The target is a putative acyltransferase from Cytophagales.

Target sequence: MNIQIFEGIPSENLEHAFLIRRIVFIEGQDVPEEDDFDGLDEASMHILAIDENEKAIGTARFRVTEKHKDNSAKKIKLERFAVLEEDRGKKVGQKMVEFSLEQIQKKEEYKTVEMIYLHAQLAAVSLYERCGFKKEGDIFDESGILHYKMILITT

Starting minibinder sequence: DEDDETLRAVADAPDEEAIDAILAALSLEQFQRVAKRLGGKPRSYEEFERAKRSGEFYPFFKMF

Structure prediction before any mutation:
């Protein structure tokens, strides 16, 4: 399995990411199309997991959601984590989270980041806990699906 | 209520095996009510019964 990071500029990789999100969220979870395609993809960094047969099997994105007064990154949100059903036994989701954290740790532009956070669907909370995230607040509804906010402090 | 208890139990489960055990204990009607809120799909009686026999509900959830 190979995991790639790329910008939200129109590309073949971005098309693969969009197809996986359509299958998983729009078709699979009845998420309204306008809730998934929210206009923020161009400003996001994207992740694509590719299996040994060059099949795209998972995707995610992350974006800076808060900046310090000097315009440097303060908070990053991880979102749109989706894995095709047949690939779950390969720990694709956990590997994509770990890859995303590694990329954020490596990039100079993110050295000022104090918090990485996400909104976890309830069945995925344990996976994010294994990656070092902790629950914050209580369960809430987003797009008809129950979530916890989960945070990782990076200071 | 009973659905809220199930949903919180899923969120507090330590791993996928514990989640499978929680879901396997439900009736089909209970499962259909909570599955959508968890991001899973409603399943046919046959699919649900097969999952109960195998103890593997994880395939009903495509993401995290």
């Amino acid at each position: 399995m190979n995991i790639q990071i790329f910008e939200g500029i129109p590309s073949e990789n971005l098309e693969h990411a969009f197809l996986i999100r359509r299958i998983v969220f729009i078709e699979g979870q009845d998420v309204p199309e306008e809730d998934d395609f929210d206009g923020l993809d161009e400003a996001s960094m994207h992740i694509l997991a590719i299996d040994e047969n060059e099949k795209a099997i998972g995707t995610a994105r992350f974006r800076v959601t808060e900046k310090h007064k000097d315009n440097s990154a303060k908070k990053i949100k991880l979102e749109r984590f989706a894995v095709l059903e047949e690939d779950r036994g390969k720990k694709v989701g956990q590997k994509m989270v770990e890859f995303s954290l590694e990329q954020i740790q490596k990039k100079e532009e993110y050295k000022t980041v104090e918090m990485i956070y996400l909104h976890a669907q309830l069945a995925a909370v344990s996976l994010y806990e294994r990656c070092g995230f902790k629950k914050e607040g209580d369960i809430f509804d987003e797009s008809g699906i129950l979530h916890y906010k989960m945070i990782l402090i990076t200071t | 209520d009973e659905d809220d208890e199930t949903l919180r139990a899923v969120a507090d489960a330590p791993d996928e095996e514990a989640i499978d055990a929680i879901l396997a204990a439900l009736s089909l009607e209970q499962f259909q009510r909570v599955a959508k809120r968890l991001g899973g799909k409603p399943r046919s009686y046959e699919e649900f019964e097969r999952a109960k026999r195998s103890g593997e509900f994880y395939p009903f959830f495509k993401m995290f």

All structures and changes in binding described here are computed predictions, not measurements.

Round 1 changes two binder loop residues, glycine 39 to arginine and phenylalanine 64 to isoleucine. The variant is predicted to bind more weakly than the starting design. Gly39 makes a backbone hydrogen bond to target Gln29, which Arg39 only grazes. The C-terminal Phe64 fills a largely hydrophobic target pocket (Phe81, Gly93, Val97, Ala124, Leu127, Tyr128), whereas Ile64 rests on target Gln121. Either loss could be responsible.

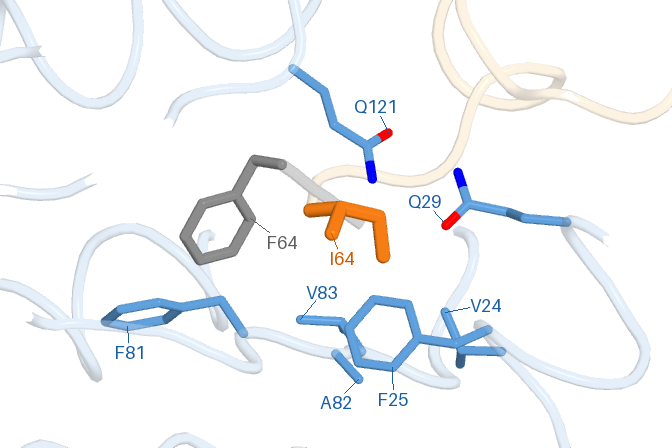
Phenylalanine 64 to isoleucine near target Phe25, Phe81 and Gln121, with the old side chain gray, the new one orange and target residues blue. Only one of the repeated predictions is pictured each time, with dashes for its possible hydrogen bonds; the text counts only contacts that most of the models share.

Round 2 changes alanine 11 to glycine in the binder's first helix. The variant shows better predicted binding and becomes the best design so far. Gly11 keeps the backbone hydrogen bond to target Lys135 but gives up packing against target Leu122 and Tyr148. Elsewhere, binder Tyr58, Phe61 and Lys62 gain contacts with target Gly89, Ala123 and Phe25, respectively, and the binder's Met63 now holds the pocket in place of Phe64. Removing the methyl group may let the binder settle differently.

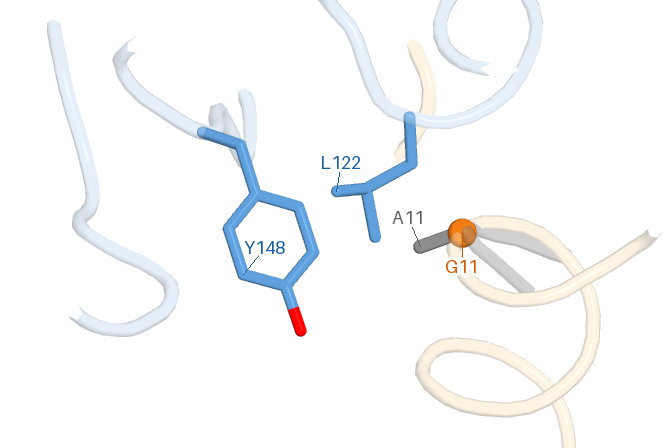
Alanine 11 to glycine, with target Leu122 and Tyr148.

Round 3 changes phenylalanine 60 to leucine and methionine 63 to isoleucine in the binder's C-terminal loop. Predicted affinity decreases relative to the best design so far. Position 60 is peripheral with either side chain. Ile63 leaves the pocket for target Ala123, and binder Phe64 shifts toward target Phe81. A β-branched residue may fit the pocket less well than flexible methionine, although the substitutions are not separated.

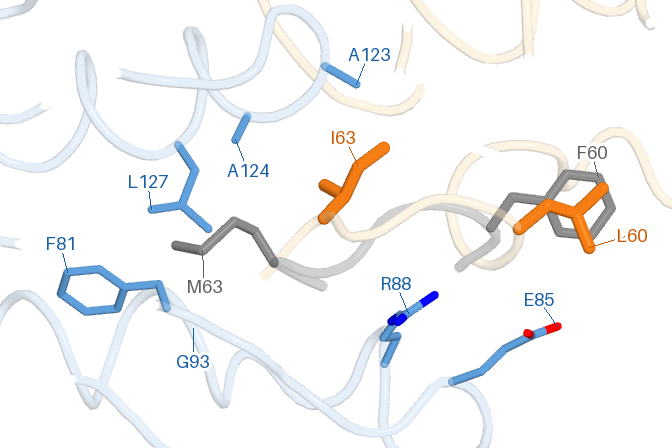
Methionine 63 to isoleucine and phenylalanine 60 to leucine, with target Phe81, Arg88, Ala123 and Leu127.

Round 4 changes tyrosine 58 to serine and phenylalanine 64 to arginine in the same loop. With both introduced, the prediction is improved binding, and both are carried forward. Ser58 largely gives up the packing on target Gly89. Arg64 loses phenylalanine's contacts with target Ala123 and Leu127, but its backbone, previously hydrogen-bonded to target Gly89, now also engages Lys91 and Val92. Binder Leu7 regains target Leu122. Better backbone anchoring may explain the gain, but neither substitution can be credited alone.

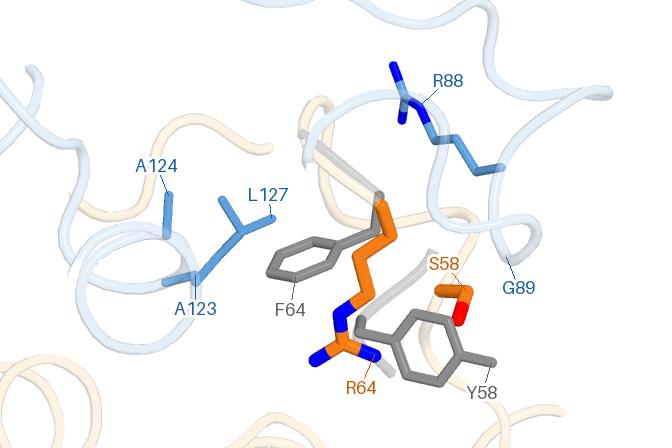
Phenylalanine 64 to arginine and tyrosine 58 to serine, with target Arg88, Gly89, Ala123 and Leu127.

Round 5 changes proline 59 to lysine and methionine 63 to leucine, again in that loop. Bearing these substitutions, the binder is expected to bind less strongly than the best design so far. Lys59 retains the backbone hydrogen bond to target Arg88 but not proline's packing on target Glu85. Leu63 touches the same pocket residues as methionine, while binder Arg64 loses its bond to target Val92. These modest changes do not clearly explain the result.

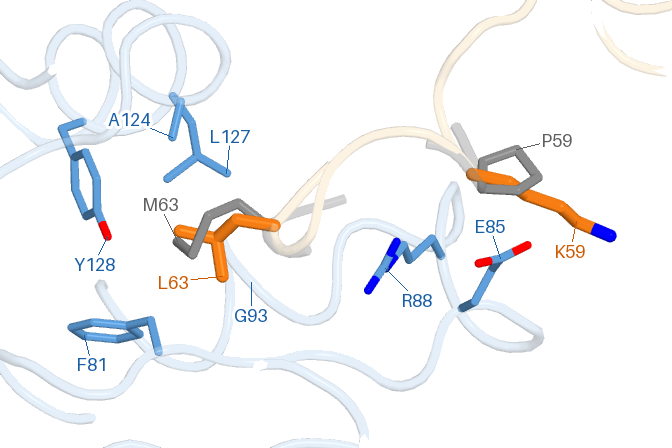
Methionine 63 to leucine and proline 59 to lysine, with target Phe81, Glu85, Arg88 and Tyr128.

Round 6 changes glycine 39 to histidine, just after the binder's third helix. The variant is predicted to be a much weaker binder than the best design so far. His39 keeps the hydrogen bond to target Gln29 and adds packing there, but the binder shifts, and its Lys41 and Arg43 lose their salt bridges to target Glu85. As with arginine earlier, a bulky side chain may not suit this position.

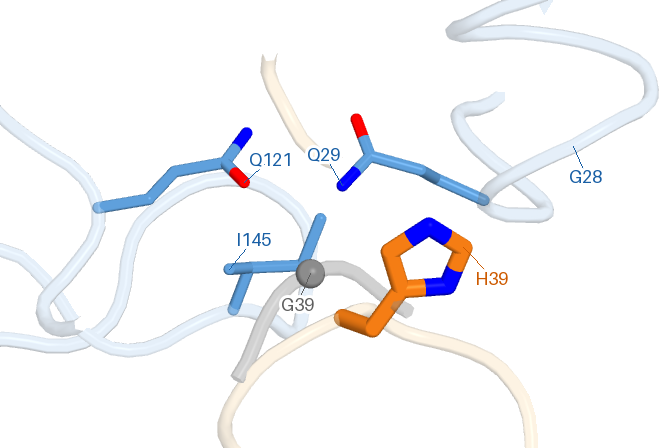
Glycine 39 to histidine, with target Gly28, Gln29, Gln121 and Ile145.

Round 7 changes leucine 7 to glutamate in the binder's first helix. The variant shows far poorer predicted binding. Leu7 lies against target Leu122 and Leu146, and with glutamate no reliable binding arrangement emerges. Placing a charge against this hydrophobic patch is probably costly.

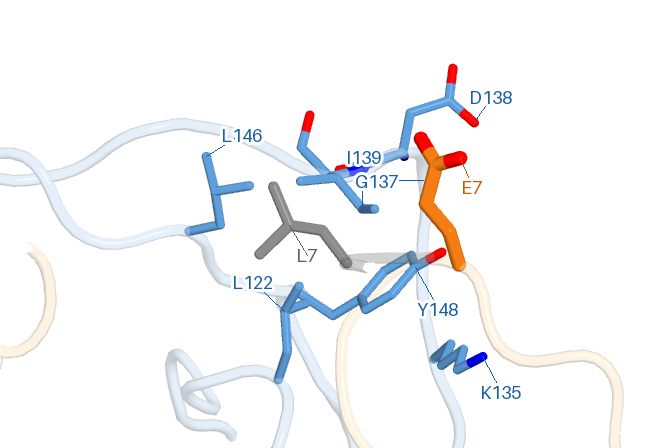
Leucine 7 to glutamate, with the variant laid onto the earlier pose near target Leu122, Asp138 and Leu146.

Round 8 changes aspartate 12 to methionine and glutamate 16 to lysine, in the binder's first and second helices. Computed affinity falls sharply. The salt bridges from Asp12 to target Lys135 and from Glu16 to target Arg130 both disappear: Met12 only brushes its former partner, and Lys16 finds no stable contact. These basic target residues appear to favor acidic neighbors.

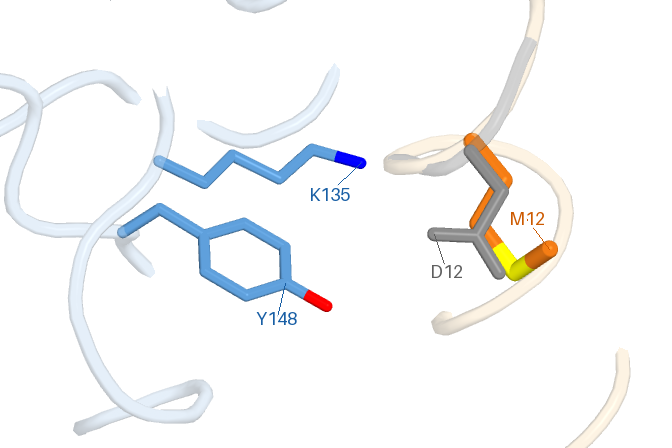
Aspartate 12 to methionine, with target Lys135 and Tyr148.

Round 9 changes glutamate 17 to alanine in the binder's second helix and loop proline 59 to lysine. The prediction is essentially no change, and the best design so far is retained. Position 17 has no lasting target contact in either form, and Lys59 again keeps the backbone bond to target Arg88. This apparent tolerance points toward Leu63 as the liability in round 5, without proving it.

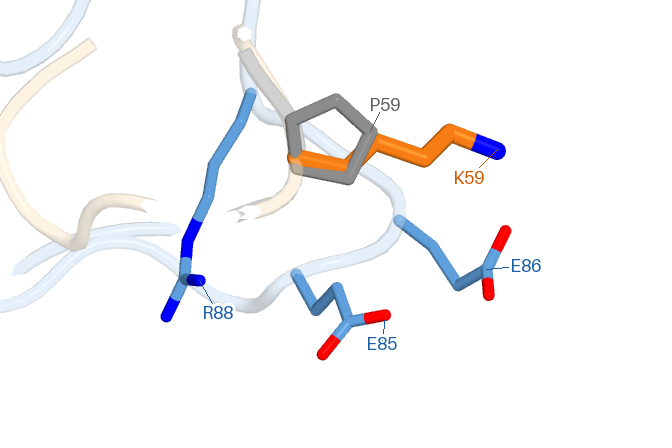
Proline 59 to lysine, with target Glu85, Glu86 and Arg88.

Round 10 changes proline 59 to tryptophan in the same binder loop. So substituted, the binder is predicted to hold the target less strongly. Trp59 keeps neither the packing on target Glu85 nor the bond to target Arg88. The binder moves, and its salt bridges to target Glu85 break. The rigid indole may be harder to accommodate than a flexible lysine.

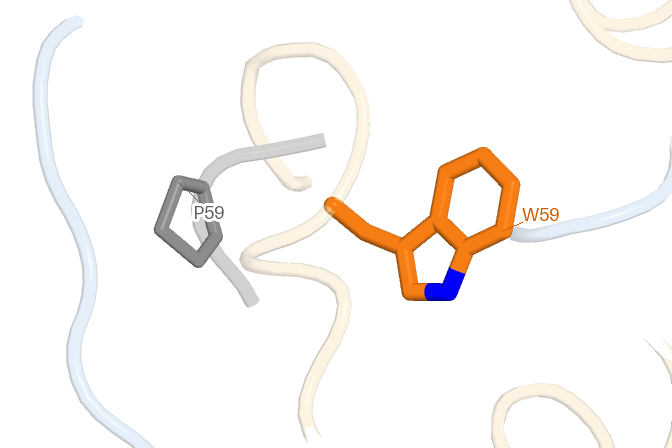
Proline 59 to tryptophan, with the old binder laid onto the new pose and no target residue close enough to draw.

Round 11 changes glutamate 16 to serine in the binder's second helix. The variant is a much weaker binder in the prediction. The short, neutral Ser16 cannot replace the salt bridge to target Arg130 and only skims target Ser126, and the pose shifts. This single substitution supports the importance of the charge pair that is also lost in round 8.

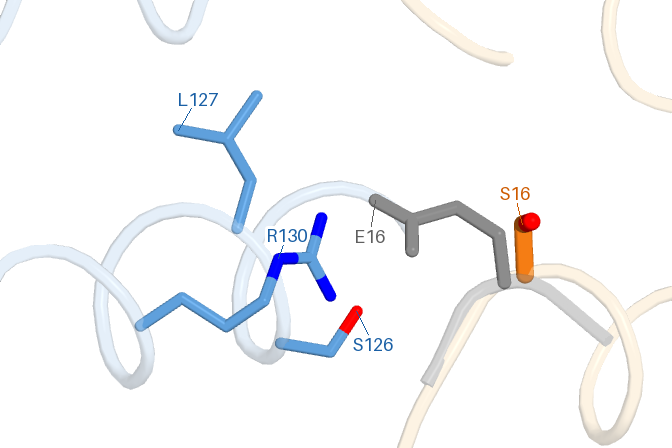
Glutamate 16 to serine, with target Ser126, Leu127 and Arg130.

Round 12 changes isoleucine 19 to threonine in the same helix. The variant shows much poorer modelled binding. Ile19 packs against target Ala123, whereas the smaller, more polar Thr19 makes no persistent contact, and the binder is displaced. This small hydrophobic contact seems to help position the helix.

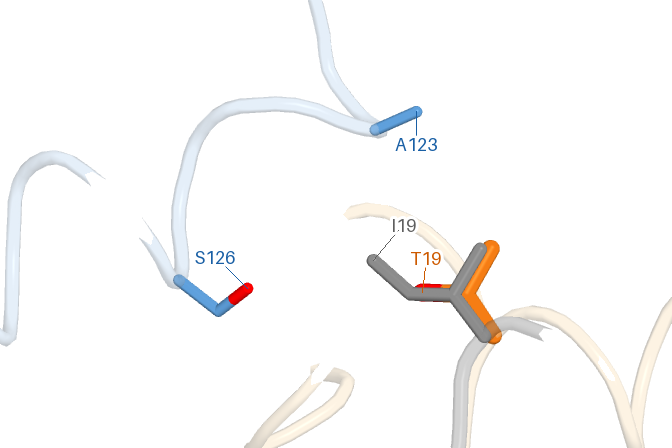
Isoleucine 19 to threonine, with target Ala123 and Ser126.

Round 13 changes lysine 41 to serine and proline 59 to alanine, both in binder loops. Predicted affinity drops steeply. Neither new residue holds on to the target, so the Lys41 salt bridge to target Glu85 is lost, along with the Pro59 contacts to target Glu85 and Arg88. Binder Arg43 also releases target Glu85. The pair probably loosens the grip on this target loop, though their separate shares are unknown.

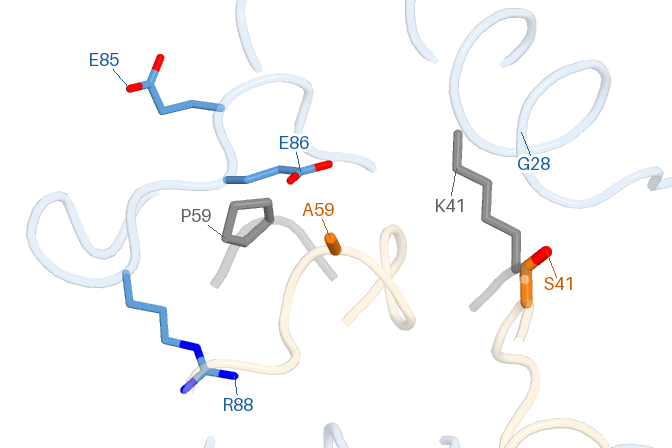
Proline 59 to alanine and lysine 41 to serine, with target Gly28, Glu85 and Arg88.

Round 14 changes phenylalanine 61 to tyrosine and arginine 64 to histidine in the binder's C-terminal loop. The expected result is impaired binding. Tyr61 leans on target Arg88 but loses phenylalanine's backbone bond to it and the packing on target Ala123. His64 bonds to the backbone of target Phe81 instead of Gly89, Lys91 and Val92. Together they appear to unseat the loop.

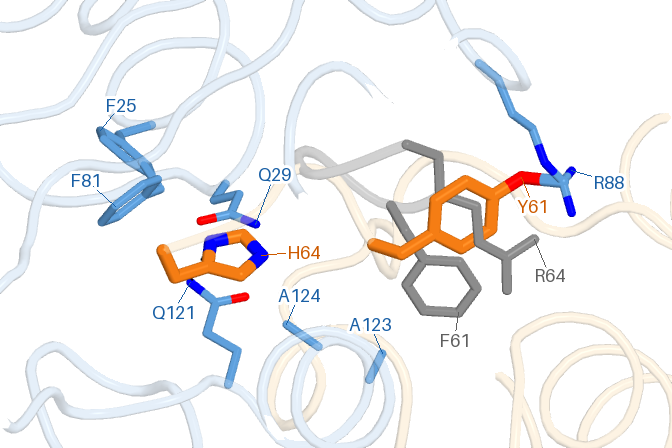
Arginine 64 to histidine and phenylalanine 61 to tyrosine, with the old binder laid onto the new pose near target Phe81, Arg88 and Ala123.

Round 15 changes serine 58 to phenylalanine and methionine 63 to serine in that loop. Carrying both, the binder is predicted to bind less strongly. Phe58, like serine, scarcely reaches target Arg88. Ser63 only grazes target Phe81, leaving the pocket that methionine fills, and the pose shifts. Lost hydrophobic burial is a plausible cause, though it is not isolated here.

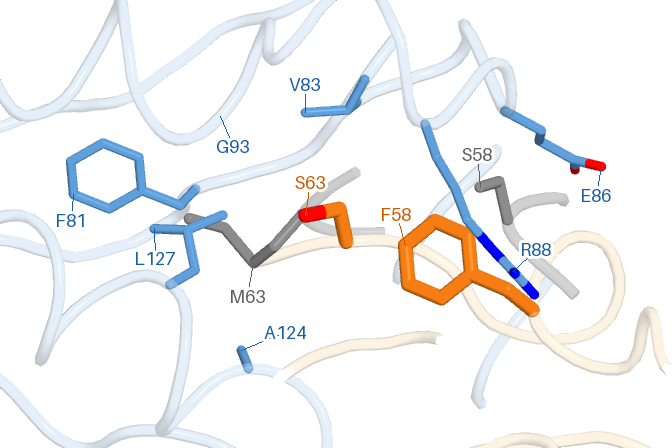
Methionine 63 to serine and serine 58 to phenylalanine, with target Phe81, Arg88, Ala124 and Leu127.

Round 16 changes methionine 63 to lysine and arginine 64 to tyrosine at the binder's C-terminus. The variant is predicted to be a far weaker binder. Lys63 lies outside the pocket, against target Phe25 and Gln121. Tyr64 takes over part of it, at target Ala124 and Tyr128, but abandons the backbone bonds to target Gly89, Lys91 and Val92. The pocket probably disfavors a charge, and tyrosine seems not to compensate.

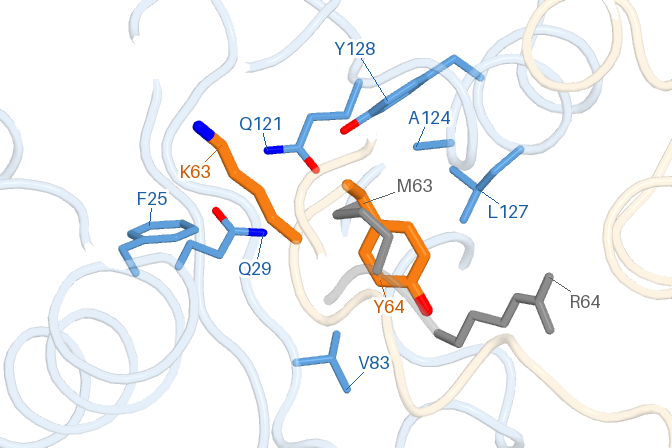
Arginine 64 to tyrosine and methionine 63 to lysine, with the old binder laid onto the new pose near target Phe25, Gln121, Ala124 and Tyr128.

The best design overall comes from round 4 and carries alanine 11 to glycine, tyrosine 58 to serine and phenylalanine 64 to arginine. It is predicted to bind far better than the starting design, with a confidently modelled interface.

Final sequence: DEDDETLRAVGDAPDEEAIDAILAALSLEQFQRVAKRLGGKPRSYEEFERAKRSGEFSPFFKMR

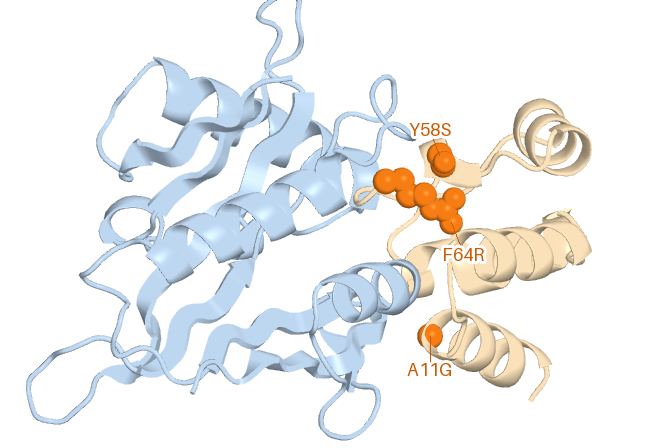
The final complex, with the target pale blue, the binder pale orange and side chains that differ from the start as orange spheres.

Against this target, the predictions favor methionine at binder position 63, in the pocket formed by target Phe81, Gly93, Ala124, Leu127 and Tyr128. Beside it they favor Arg64, whose backbone engages target Gly89, Lys91 and Val92, and Phe61, against target Ala123. The binder's helices need hydrophobic side chains at position 7, facing target Leu122 and Leu146, and position 19, facing target Ala123. Complementary charges are preferred, most clearly binder Glu16 with target Arg130. Evidence for binder Asp12 with target Lys135 and binder Lys41 with target Glu85 comes only from paired substitutions. Glycine is favored at binder positions 11 and 39, while position 59 suits proline and appears to tolerate lysine.

The predictions argue against a charge at binder position 7, a polar residue at 19, loss of the acid at 16, bulk at 39 and tryptophan at 59. Every replacement tried for Met63, always alongside another substitution, also lowers predicted binding.